# Shaping a nanobody against ribosomal protein uL10

The target is large ribosomal subunit protein uL10 from candidate-phyla bacteria.

Target sequence: MAKTLDQKKKELHIIKDNLQKAKSVVFADFKGIPTESLNKLKNTLIAKNSTFAVYKNTLIEKAINGLKLPTVTLSGPTALVYSFEDALTAIKELFKAQKEGLALEIRQAFLEGRLLNTAEVEQVSKLPNREQLLGQVLSGFNAPLVGFTGSLAGVQRKFLYAINSLKEKKV

Starting nanobody, numbered sequentially rather than by an antibody scheme: EVQLVESGGGLVQAGGSLRLFCAASGFTLSYFDVAWLRQAPGKRREWVALITSSGGIYYADSVKDRFTISRDNAKNTVSLQMNSLKPEDTAIYFCARGGYVQPPLWGQGTQVTVSS

A model of the two together, with the target as the first chain:
């Protein structure tokens, strides 16, 4: 059953609004995951101020283009996993679930205006949890996160305070 | 088009005060974390102050107790009150929105010069 034009416009607005307010978004493939396991993951994410949502790829791509974000090519069923309080929370939870045996394929992520590949997302997942340090300070310009992955543009590096503050405290 | 524009910079004697303003157009600033950063000649850009969308306020140690960050939602601005200015506060000051899915956004900067 096809959705009405009004329903598609409403979904497009929701995707755009979430993309504008999120600290990060992960594109994941959840094909083959049992519904009970997927619902458990969704509930864990909700408890950590993150959201798991599934939309048609063409609608997701339309939202991305409308926000003039880098083009992403999506194939197969795609979940958007938003993190709103900290850039790393959803990323870490997805890798934790994957390590615990969930057949989740983590493909790409948007962070700081850049499209990260799977290897880059994994490197970011290994960084310390930033909300434990200074709330939102670490998520400002995550240039150290970009620098640790080794391939992202350095513009985000300008907000290095949280990483430097942690190092200074150890000294 | 989304923009951040800084204003309020200028020349001031040591011990003096200045108020900087950061105005947003094309988006609602209160939904985002906003930082002030500065860059002195020959030095790396450093953060100065942060106000989060939830109202948390943080300062670099070098400006703590002298600078105050605040938000005016009605004017869609963030300001930085700088008191007891020192020559080492001389820098170009930037306001910025960062750490989101969207690209970082910052303004052109405003020059603050503190004479001894």
């Amino acid at each position: 059953m096809a959705k009405t034009l009004d329903q598609k416009k409403k979904e497009l607005h929701i995707i755009k609004d979430n993309l504008q307010k999120a600290k990060s978004v992960v594109f994941a493939d959840f094909k083959g995951i049992p519904t009970e396991s997927l619902n458990k993951l969704k509930n864990t994410l909700i408890a950590k101020n993150s959201t798991f949502a599934v939309y048609k790829n063409t609608l997701i791509e339309k939202a991305i283009n409308g926000l003039k974000l880098p083009t992403v090519t999506l194939s197969g069923p795609t979940a958007l996993v938003y993190s709103f309080e900290d850039a790393l929370t959803a990323i870490k939870e997805l890798f934790k679930a994957q390590k615990e045996g969930l057949a989740l394929e983590i493909r790409q992520a948007f962070l700081e205006g850049r499209l990260l590949n799977t290897a880059e997302v994994e490197q970011v997942s290994k960084l310390p949890n930033r909300e434990q340090l200074l709330g939102q300070v670490l998520s400002g310009f995550n240039a150290p996160l970009v620098g640790f992955t080794g391939s992202l543009a350095g513009v985000q590096r300008k907000f290095l305070y949280a990483i430097n503050s942690l190092k200074e405290k150890k000294v | 088009e989304v923009q951040l524009v800084e204003s309020g910079g200028g020349l001031v004697q040591a011990g003096g005060s200045l108020r900087l303003f950061c105005a947003a157009s094309g988006f609602t600033l209160s939904y985002f974390d906003v930082a002030w950063l500065r860059q002195a000649p020959g030095k790396r850009r450093e953060w100065v102050a942060l106000i989060t969308s939830s109202g948390g306020i943080y300062y670099a140690d070098s400006v703590k107790d002298r600078f105050t960050i605040s938000r005016d939602n009605a004017k869609n601005t963030v300001s930085l009150q700088m008191n007891s200015l020192k020559p080492e506060d001389t820098a170009i000051y930037f306001c910025a929105r960062g750490g989101y899915v969207q690209p970082p956004l910052w303004g052109q900067g405003t020059q603050v010069t503190v004479s001894s």

Every structure and binding effect here is computed, not measured.

## Candidate 1

Gln102, in the binder's CDR3 loop, rests against target Gln20 and hydrogen-bonds to its backbone. What does leucine in its place do?

The mutation is predicted to be beneficial, and this candidate becomes the parent for further changes. Leucine still meets Gln20, without the hydrogen bond, while the pose shifts and binder Val101 leaves target Leu69. Nonpolar packing may matter more here than the bond.

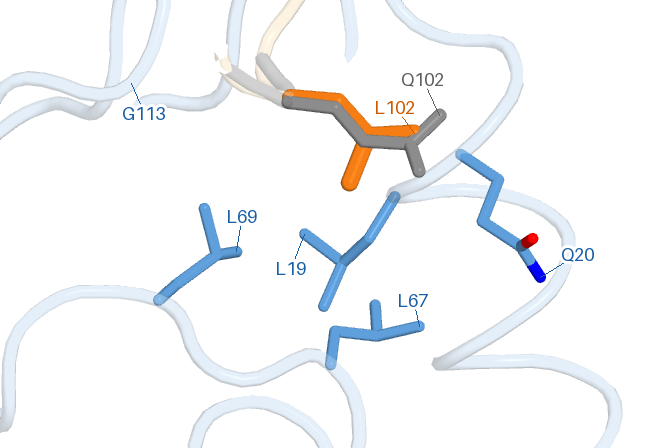
Leucine (orange) in place of Gln102 (gray), with target Leu19, Gln20 and Leu69 (blue). Only one of the repeated predictions is pictured each time, with dashes for its possible hydrogen bonds; the description keeps to bonds found in a majority of the models.

## Candidate 2

Binder Gly99 grazes target Lys23, Glu112 and Arg130. Binder Val101 nestles among target Leu19, Ala22, Ser24, Val25 and Phe110, hydrogen-bonding backbone to backbone with Ala22 and Gly113. What about leucine in place of both?

The pair is predicted to be strongly deleterious. No reliable binding arrangement emerges; crowding is plausible at either position.

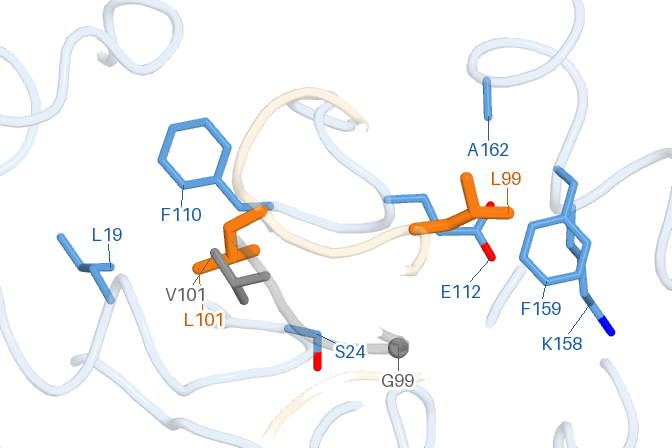
Leucines in place of Gly99 and Val101, with target Leu19, Phe110 and Glu112.

## Candidate 3

How does asparagine in place of Val101 fare among target Leu19, Val25 and Phe110?

It is predicted to be strongly deleterious, leaving the binder's placement uncertain. An amide probably gives up water here without finding enough hydrogen-bond partners.

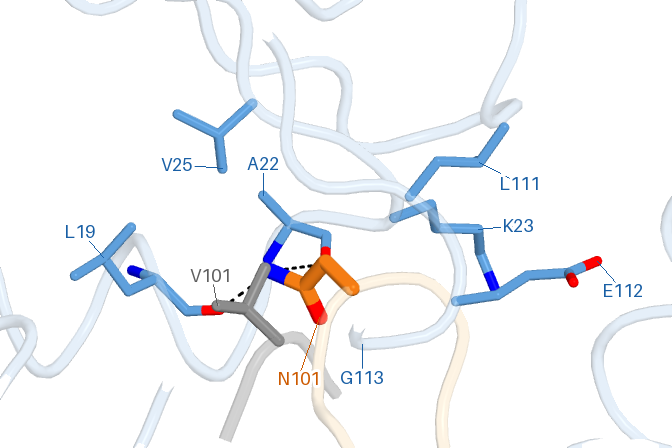
Asparagine in place of Val101, with target Leu19, Ala22 and Val25.

## Candidate 4

What if we put glutamine in place of Val101, in that same pocket, and serine in place of Leu102, against target Gln20?

Together they are predicted to be highly deleterious. No dependable pose remains, perhaps because two adjacent nonpolar contacts turn polar at once.

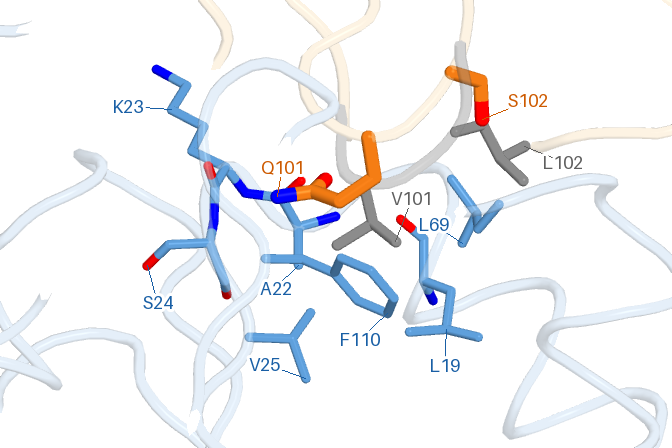
Glutamine and serine in place of Val101 and Leu102, with target Leu19, Val25 and Phe110.

## Candidate 5

Gly99 only skims target Lys23, Glu112 and Arg130. What comes of tyrosine in its place?

This mutation is predicted to be deleterious. The ring settles against Glu112, but the pose shifts, suggesting that accommodating it costs more than the contact returns.

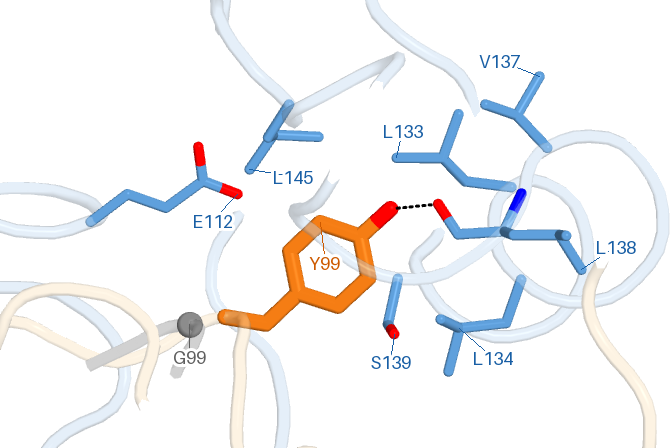
Tyrosine in place of Gly99, with target Glu112, Leu133 and Val137.

## Candidate 6

And proline in place of Leu102, which leans on target Gln20?

Proline is predicted to be strongly deleterious, with no convincing pose. It restricts the backbone and lacks an amide hydrogen, which could distort the loop beside binder Val101.

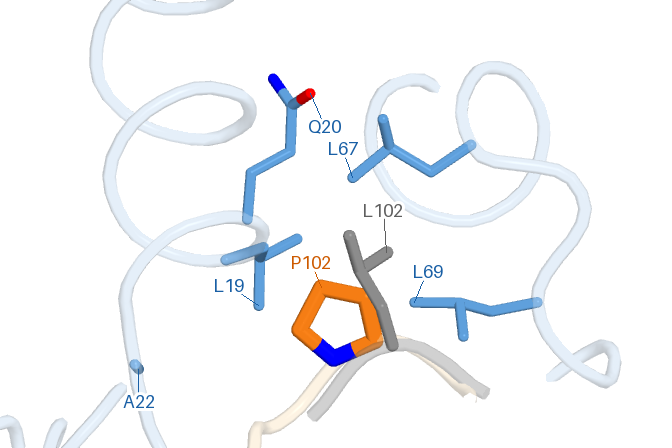
Proline in place of Leu102, with target Leu19, Gln20 and Leu69.

## Candidate 7

Target Leu19, Val25 and Phe110 give Val101 hydrophobic surroundings. How do they receive phenylalanine in its place?

The change is predicted to be severely deleterious. The binder cannot be placed reliably, probably because the ring is too large for the pocket.

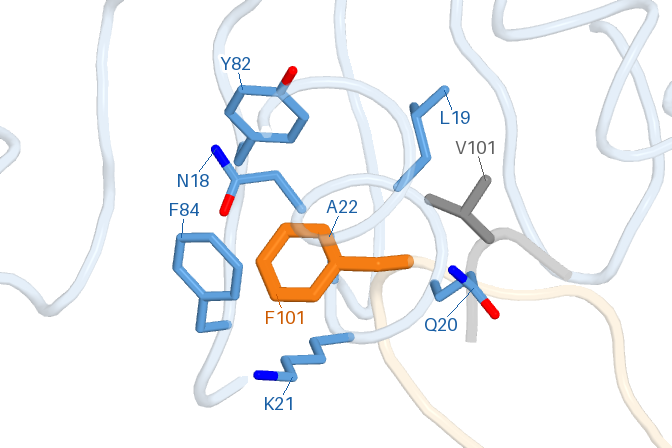
Phenylalanine in place of Val101, with target Leu19, Ala22 and Phe84.

## Candidate 8

Gly56 in CDR2 has no lasting target contact, while Leu102 meets target Gln20. What follows from aspartate in place of Gly56 and glutamine in place of Leu102?

The combination is predicted to be deleterious. Asp56 finds no steady partner, and Gln102 only brushes target Leu19, Gln20, Glu112 and Gly113. Undoing the first mutation is the likely cost, though aspartate may contribute.

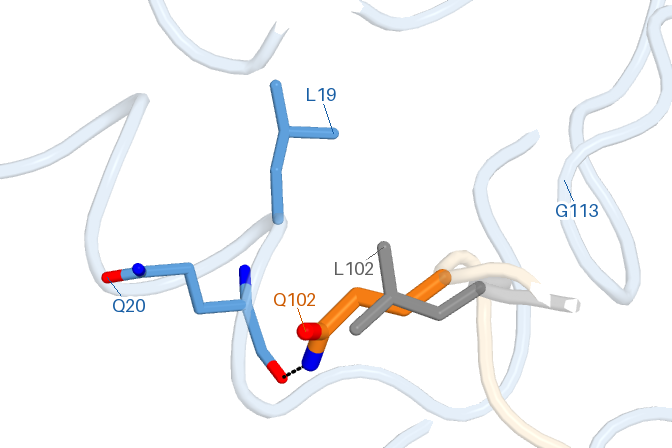
Glutamine in place of Leu102, with target Leu19, Gln20 and Gly113.

## Candidate 9

Binder Gly99 and Pro104 both lightly touch target Glu112. What happens with leucine in place of Gly99 and tyrosine in place of Pro104?

This candidate is predicted to be strongly deleterious and has no trustworthy pose. Added bulk or an altered loop shape could explain it, but the two mutations cannot be separated.

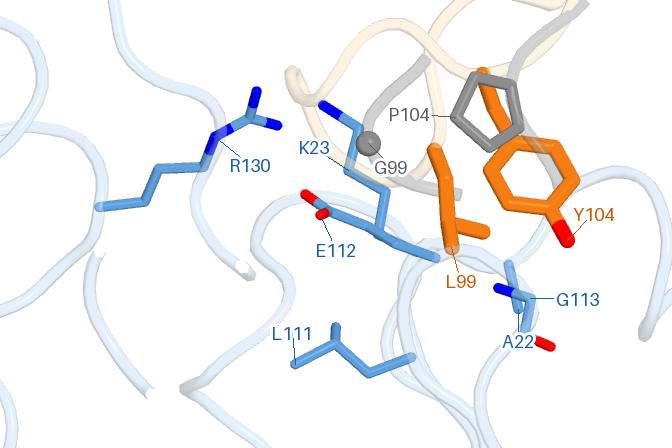
Leucine and tyrosine in place of Gly99 and Pro104, with target Lys23, Glu112 and Arg130.

## Candidate 10

What does lysine in place of Val101 do beside target Leu19, Val25 and Phe110?

Lysine is predicted to be highly deleterious. No clear pose is found; a long, charged side chain presumably suits this small, largely nonpolar pocket poorly.

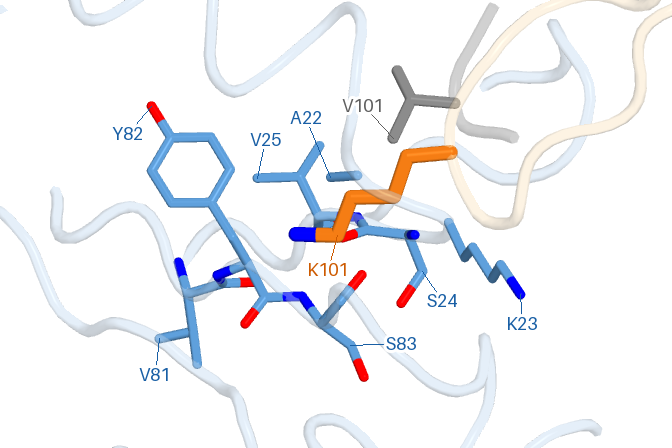
Lysine in place of Val101, with target Ala22, Ser24 and Val25.

## Candidate 11

What about serine alone in place of Leu102, the partner of target Gln20?

By itself it is predicted to be deleterious. The pose shifts and serine merely grazes target Leu69, Glu112 and Gly113, probably offering too little surface. The larger loss in candidate 4 therefore seems to involve its glutamine.

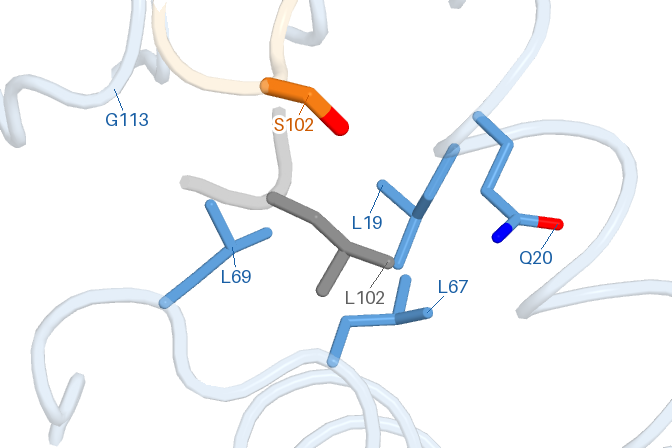
Serine in place of Leu102, with target Gln20, Leu69 and Gly113.

## Candidate 12

Tyr31 in CDR1 lies against target Lys21, and Ser53 in CDR2 has no steady target partner. How do tryptophan in place of Tyr31 and arginine in place of Ser53 fare?

The pair is predicted to be beneficial and joins Leu102 in the new parent. In a shifted pose, Trp31 keeps the Lys21 contact, while Arg53 hydrogen-bonds to the backbones of target Lys21 and Phe84. The broader ring, arginine's reach, or both may help.

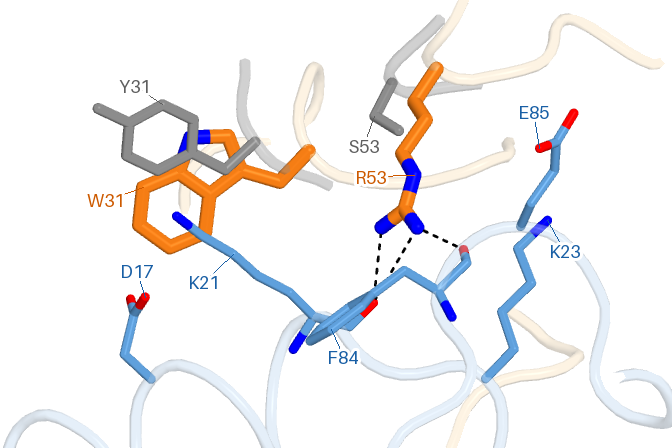
Tryptophan and arginine in place of Tyr31 and Ser53, with target Lys21 and Phe84.

## Candidate 13

Gly99 brushes target Lys23 and Glu112. Binder Tyr100 lies along target Lys21 and Lys23 and bonds backbone to backbone with Glu112. What of serine in place of Gly99 and glutamate in place of Tyr100?

These mutations are predicted to be strongly deleterious. In a different pose, Ser99 hydrogen-bonds to Glu112, and Glu100 forms salt bridges with target Lys23, Arg157 and Lys158 but approaches the like-charged Asp86. Repulsion and rearrangement may outweigh the new bonds.

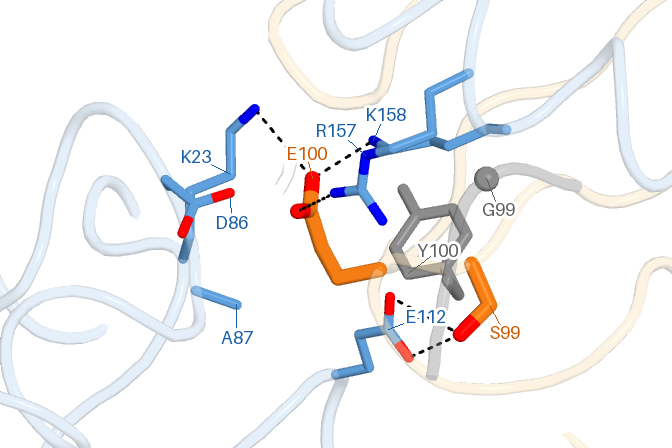
Serine and glutamate in place of Gly99 and Tyr100, with target Lys23, Asp86, Arg157 and Lys158.

## Candidate 14

How does methionine in place of Tyr100 serve against target Lys21 and Lys23?

It is predicted to be deleterious. Both contacts and the backbone bond survive, but the pose shifts: binder Phe32 leaves target Gln20, and binder Arg53 nears the similarly positive Lys23. A rigid ring may position the binder better than a flexible chain.

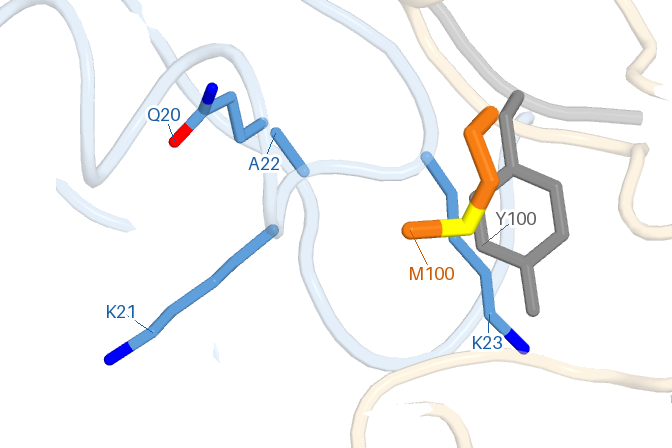
Methionine in place of Tyr100, with target Lys21 and Lys23.

## Candidate 15

Trp31 contacts target Lys21, and Arg53 bonds to the target backbone at Lys21 and Phe84. What happens with glutamine in place of Trp31 and valine in place of Arg53?

The exchange is predicted to be deleterious. Neither new residue holds a steady contact, which probably explains the loss. As the pose shifts, binder Val101 trades contact with target Phe110 for a backbone bond to Glu112, and binder Leu102 reaches target Leu67 and Leu69, apparently without compensating.

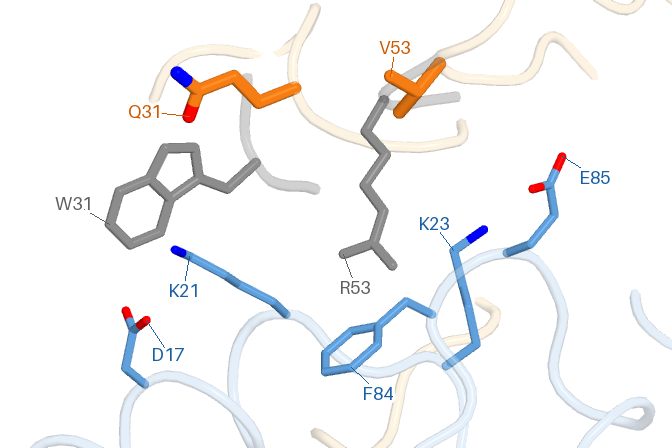
Glutamine and valine in place of Trp31 and Arg53, with target Lys21 and Phe84.

## Candidate 16

What does alanine in place of Tyr100 do, where the ring meets target Lys21 and Lys23?

Alanine is predicted to be deleterious. Backbone bonding to target Glu112 persists, but both lysine contacts go, suggesting that the ring itself matters. The shifted binder also loses Phe32's contact with target Gln20, although its Trp47, Arg53 and Leu102 now meet target Leu166, Lys23 and Leu67, respectively.

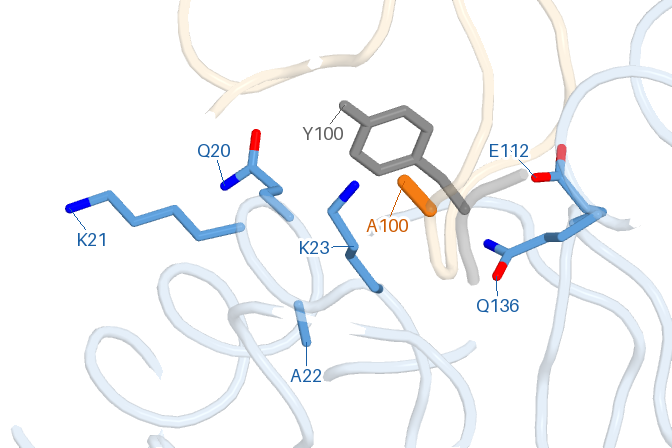
Alanine in place of Tyr100, with target Lys21, Lys23 and Glu112.

## Candidate 17

Ala96, at the base of CDR3, makes no lasting target contact. What does phenylalanine in its place do?

The mutation is predicted to be beneficial and is carried into the new parent. The pose shifts, and the ring rests on target Gly140. Lacking a side chain, that glycine likely leaves a flat patch of helix for the ring to cover.

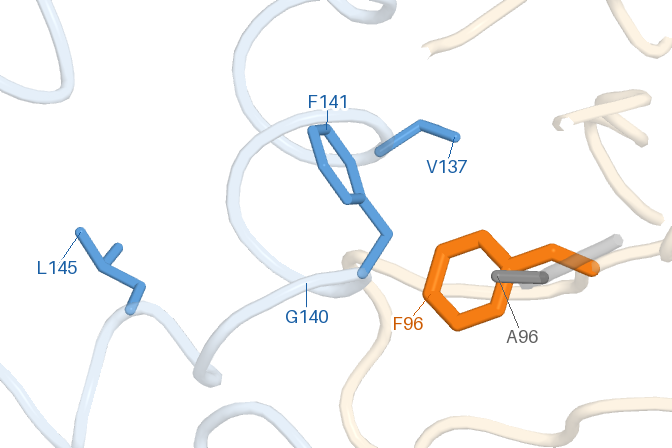
Phenylalanine in place of Ala96, with target Val137, Gly140 and Phe141.

## Candidate 18

Tyr100 still contacts target Lys21 and Lys23 and bonds to the Glu112 backbone. With Phe96 present, how does methionine in its place fare?

Again it is predicted to be deleterious. The pose shifts, yet methionine keeps the same partners, so the contacts do not explain the loss.

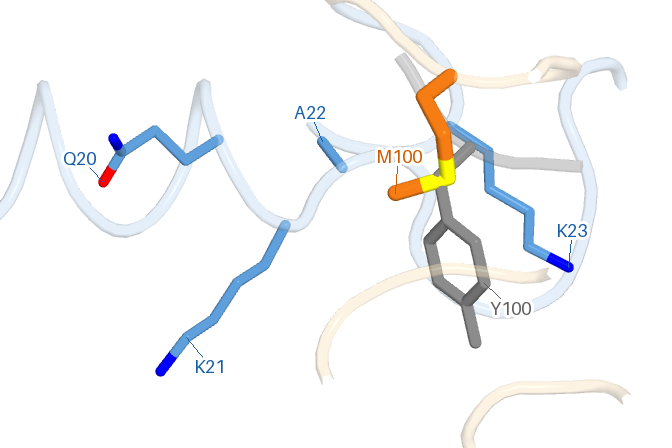
Methionine in place of Tyr100, with target Gln20, Lys21 and Lys23.

## What the target wants

The best design is candidate 17, carrying Trp31, Arg53, Phe96 and Leu102. It is predicted to bind far better than the start, with moderate confidence in its modelled interface.

Final sequence: EVQLVESGGGLVQAGGSLRLFCAASGFTLSWFDVAWLRQAPGKRREWVALITRSGGIYYADSVKDRFTISRDNAKNTVSLQMNSLKPEDTAIYFCFRGGYVLPPLWGQGTQVTVSS

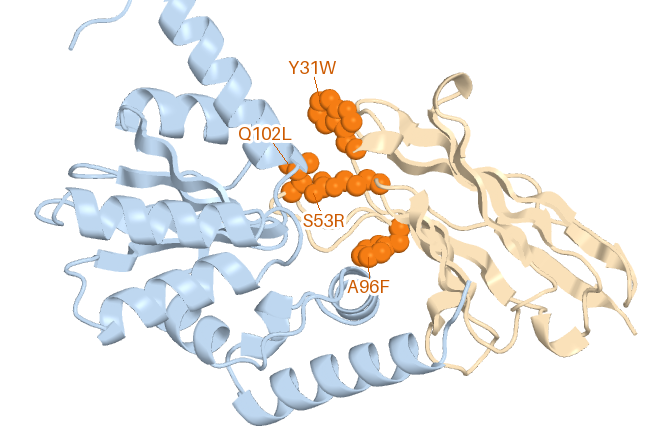
The final complex, with the target pale blue, the binder pale orange and the mutated side chains as orange spheres.

The predictions favor a CDR3 whose backbone pairs with target Ala22, Glu112 and Gly113. Its anchor is a small, nonpolar valine at 101, among target Leu19, Val25 and Phe110. Around it, they prefer glycine at 99, tyrosine at 100 along target Lys21 and Lys23, and leucine at 102 against target Gln20.

They also favor an aromatic ring at 96 over target Gly140 and, tested only together, tryptophan at 31 and arginine at 53 near target Lys21. Unvaried binder residues add support: Asp33 forms a salt bridge with target Lys23, Trp47 meets target Leu138, and Leu37, Arg45 and Trp106 gather around target Phe141.

The predictions disfavor larger or polar residues at 101, bulk at 99, loss of the ring at 100, and proline or polar residues at 102, even when a change brings new contacts.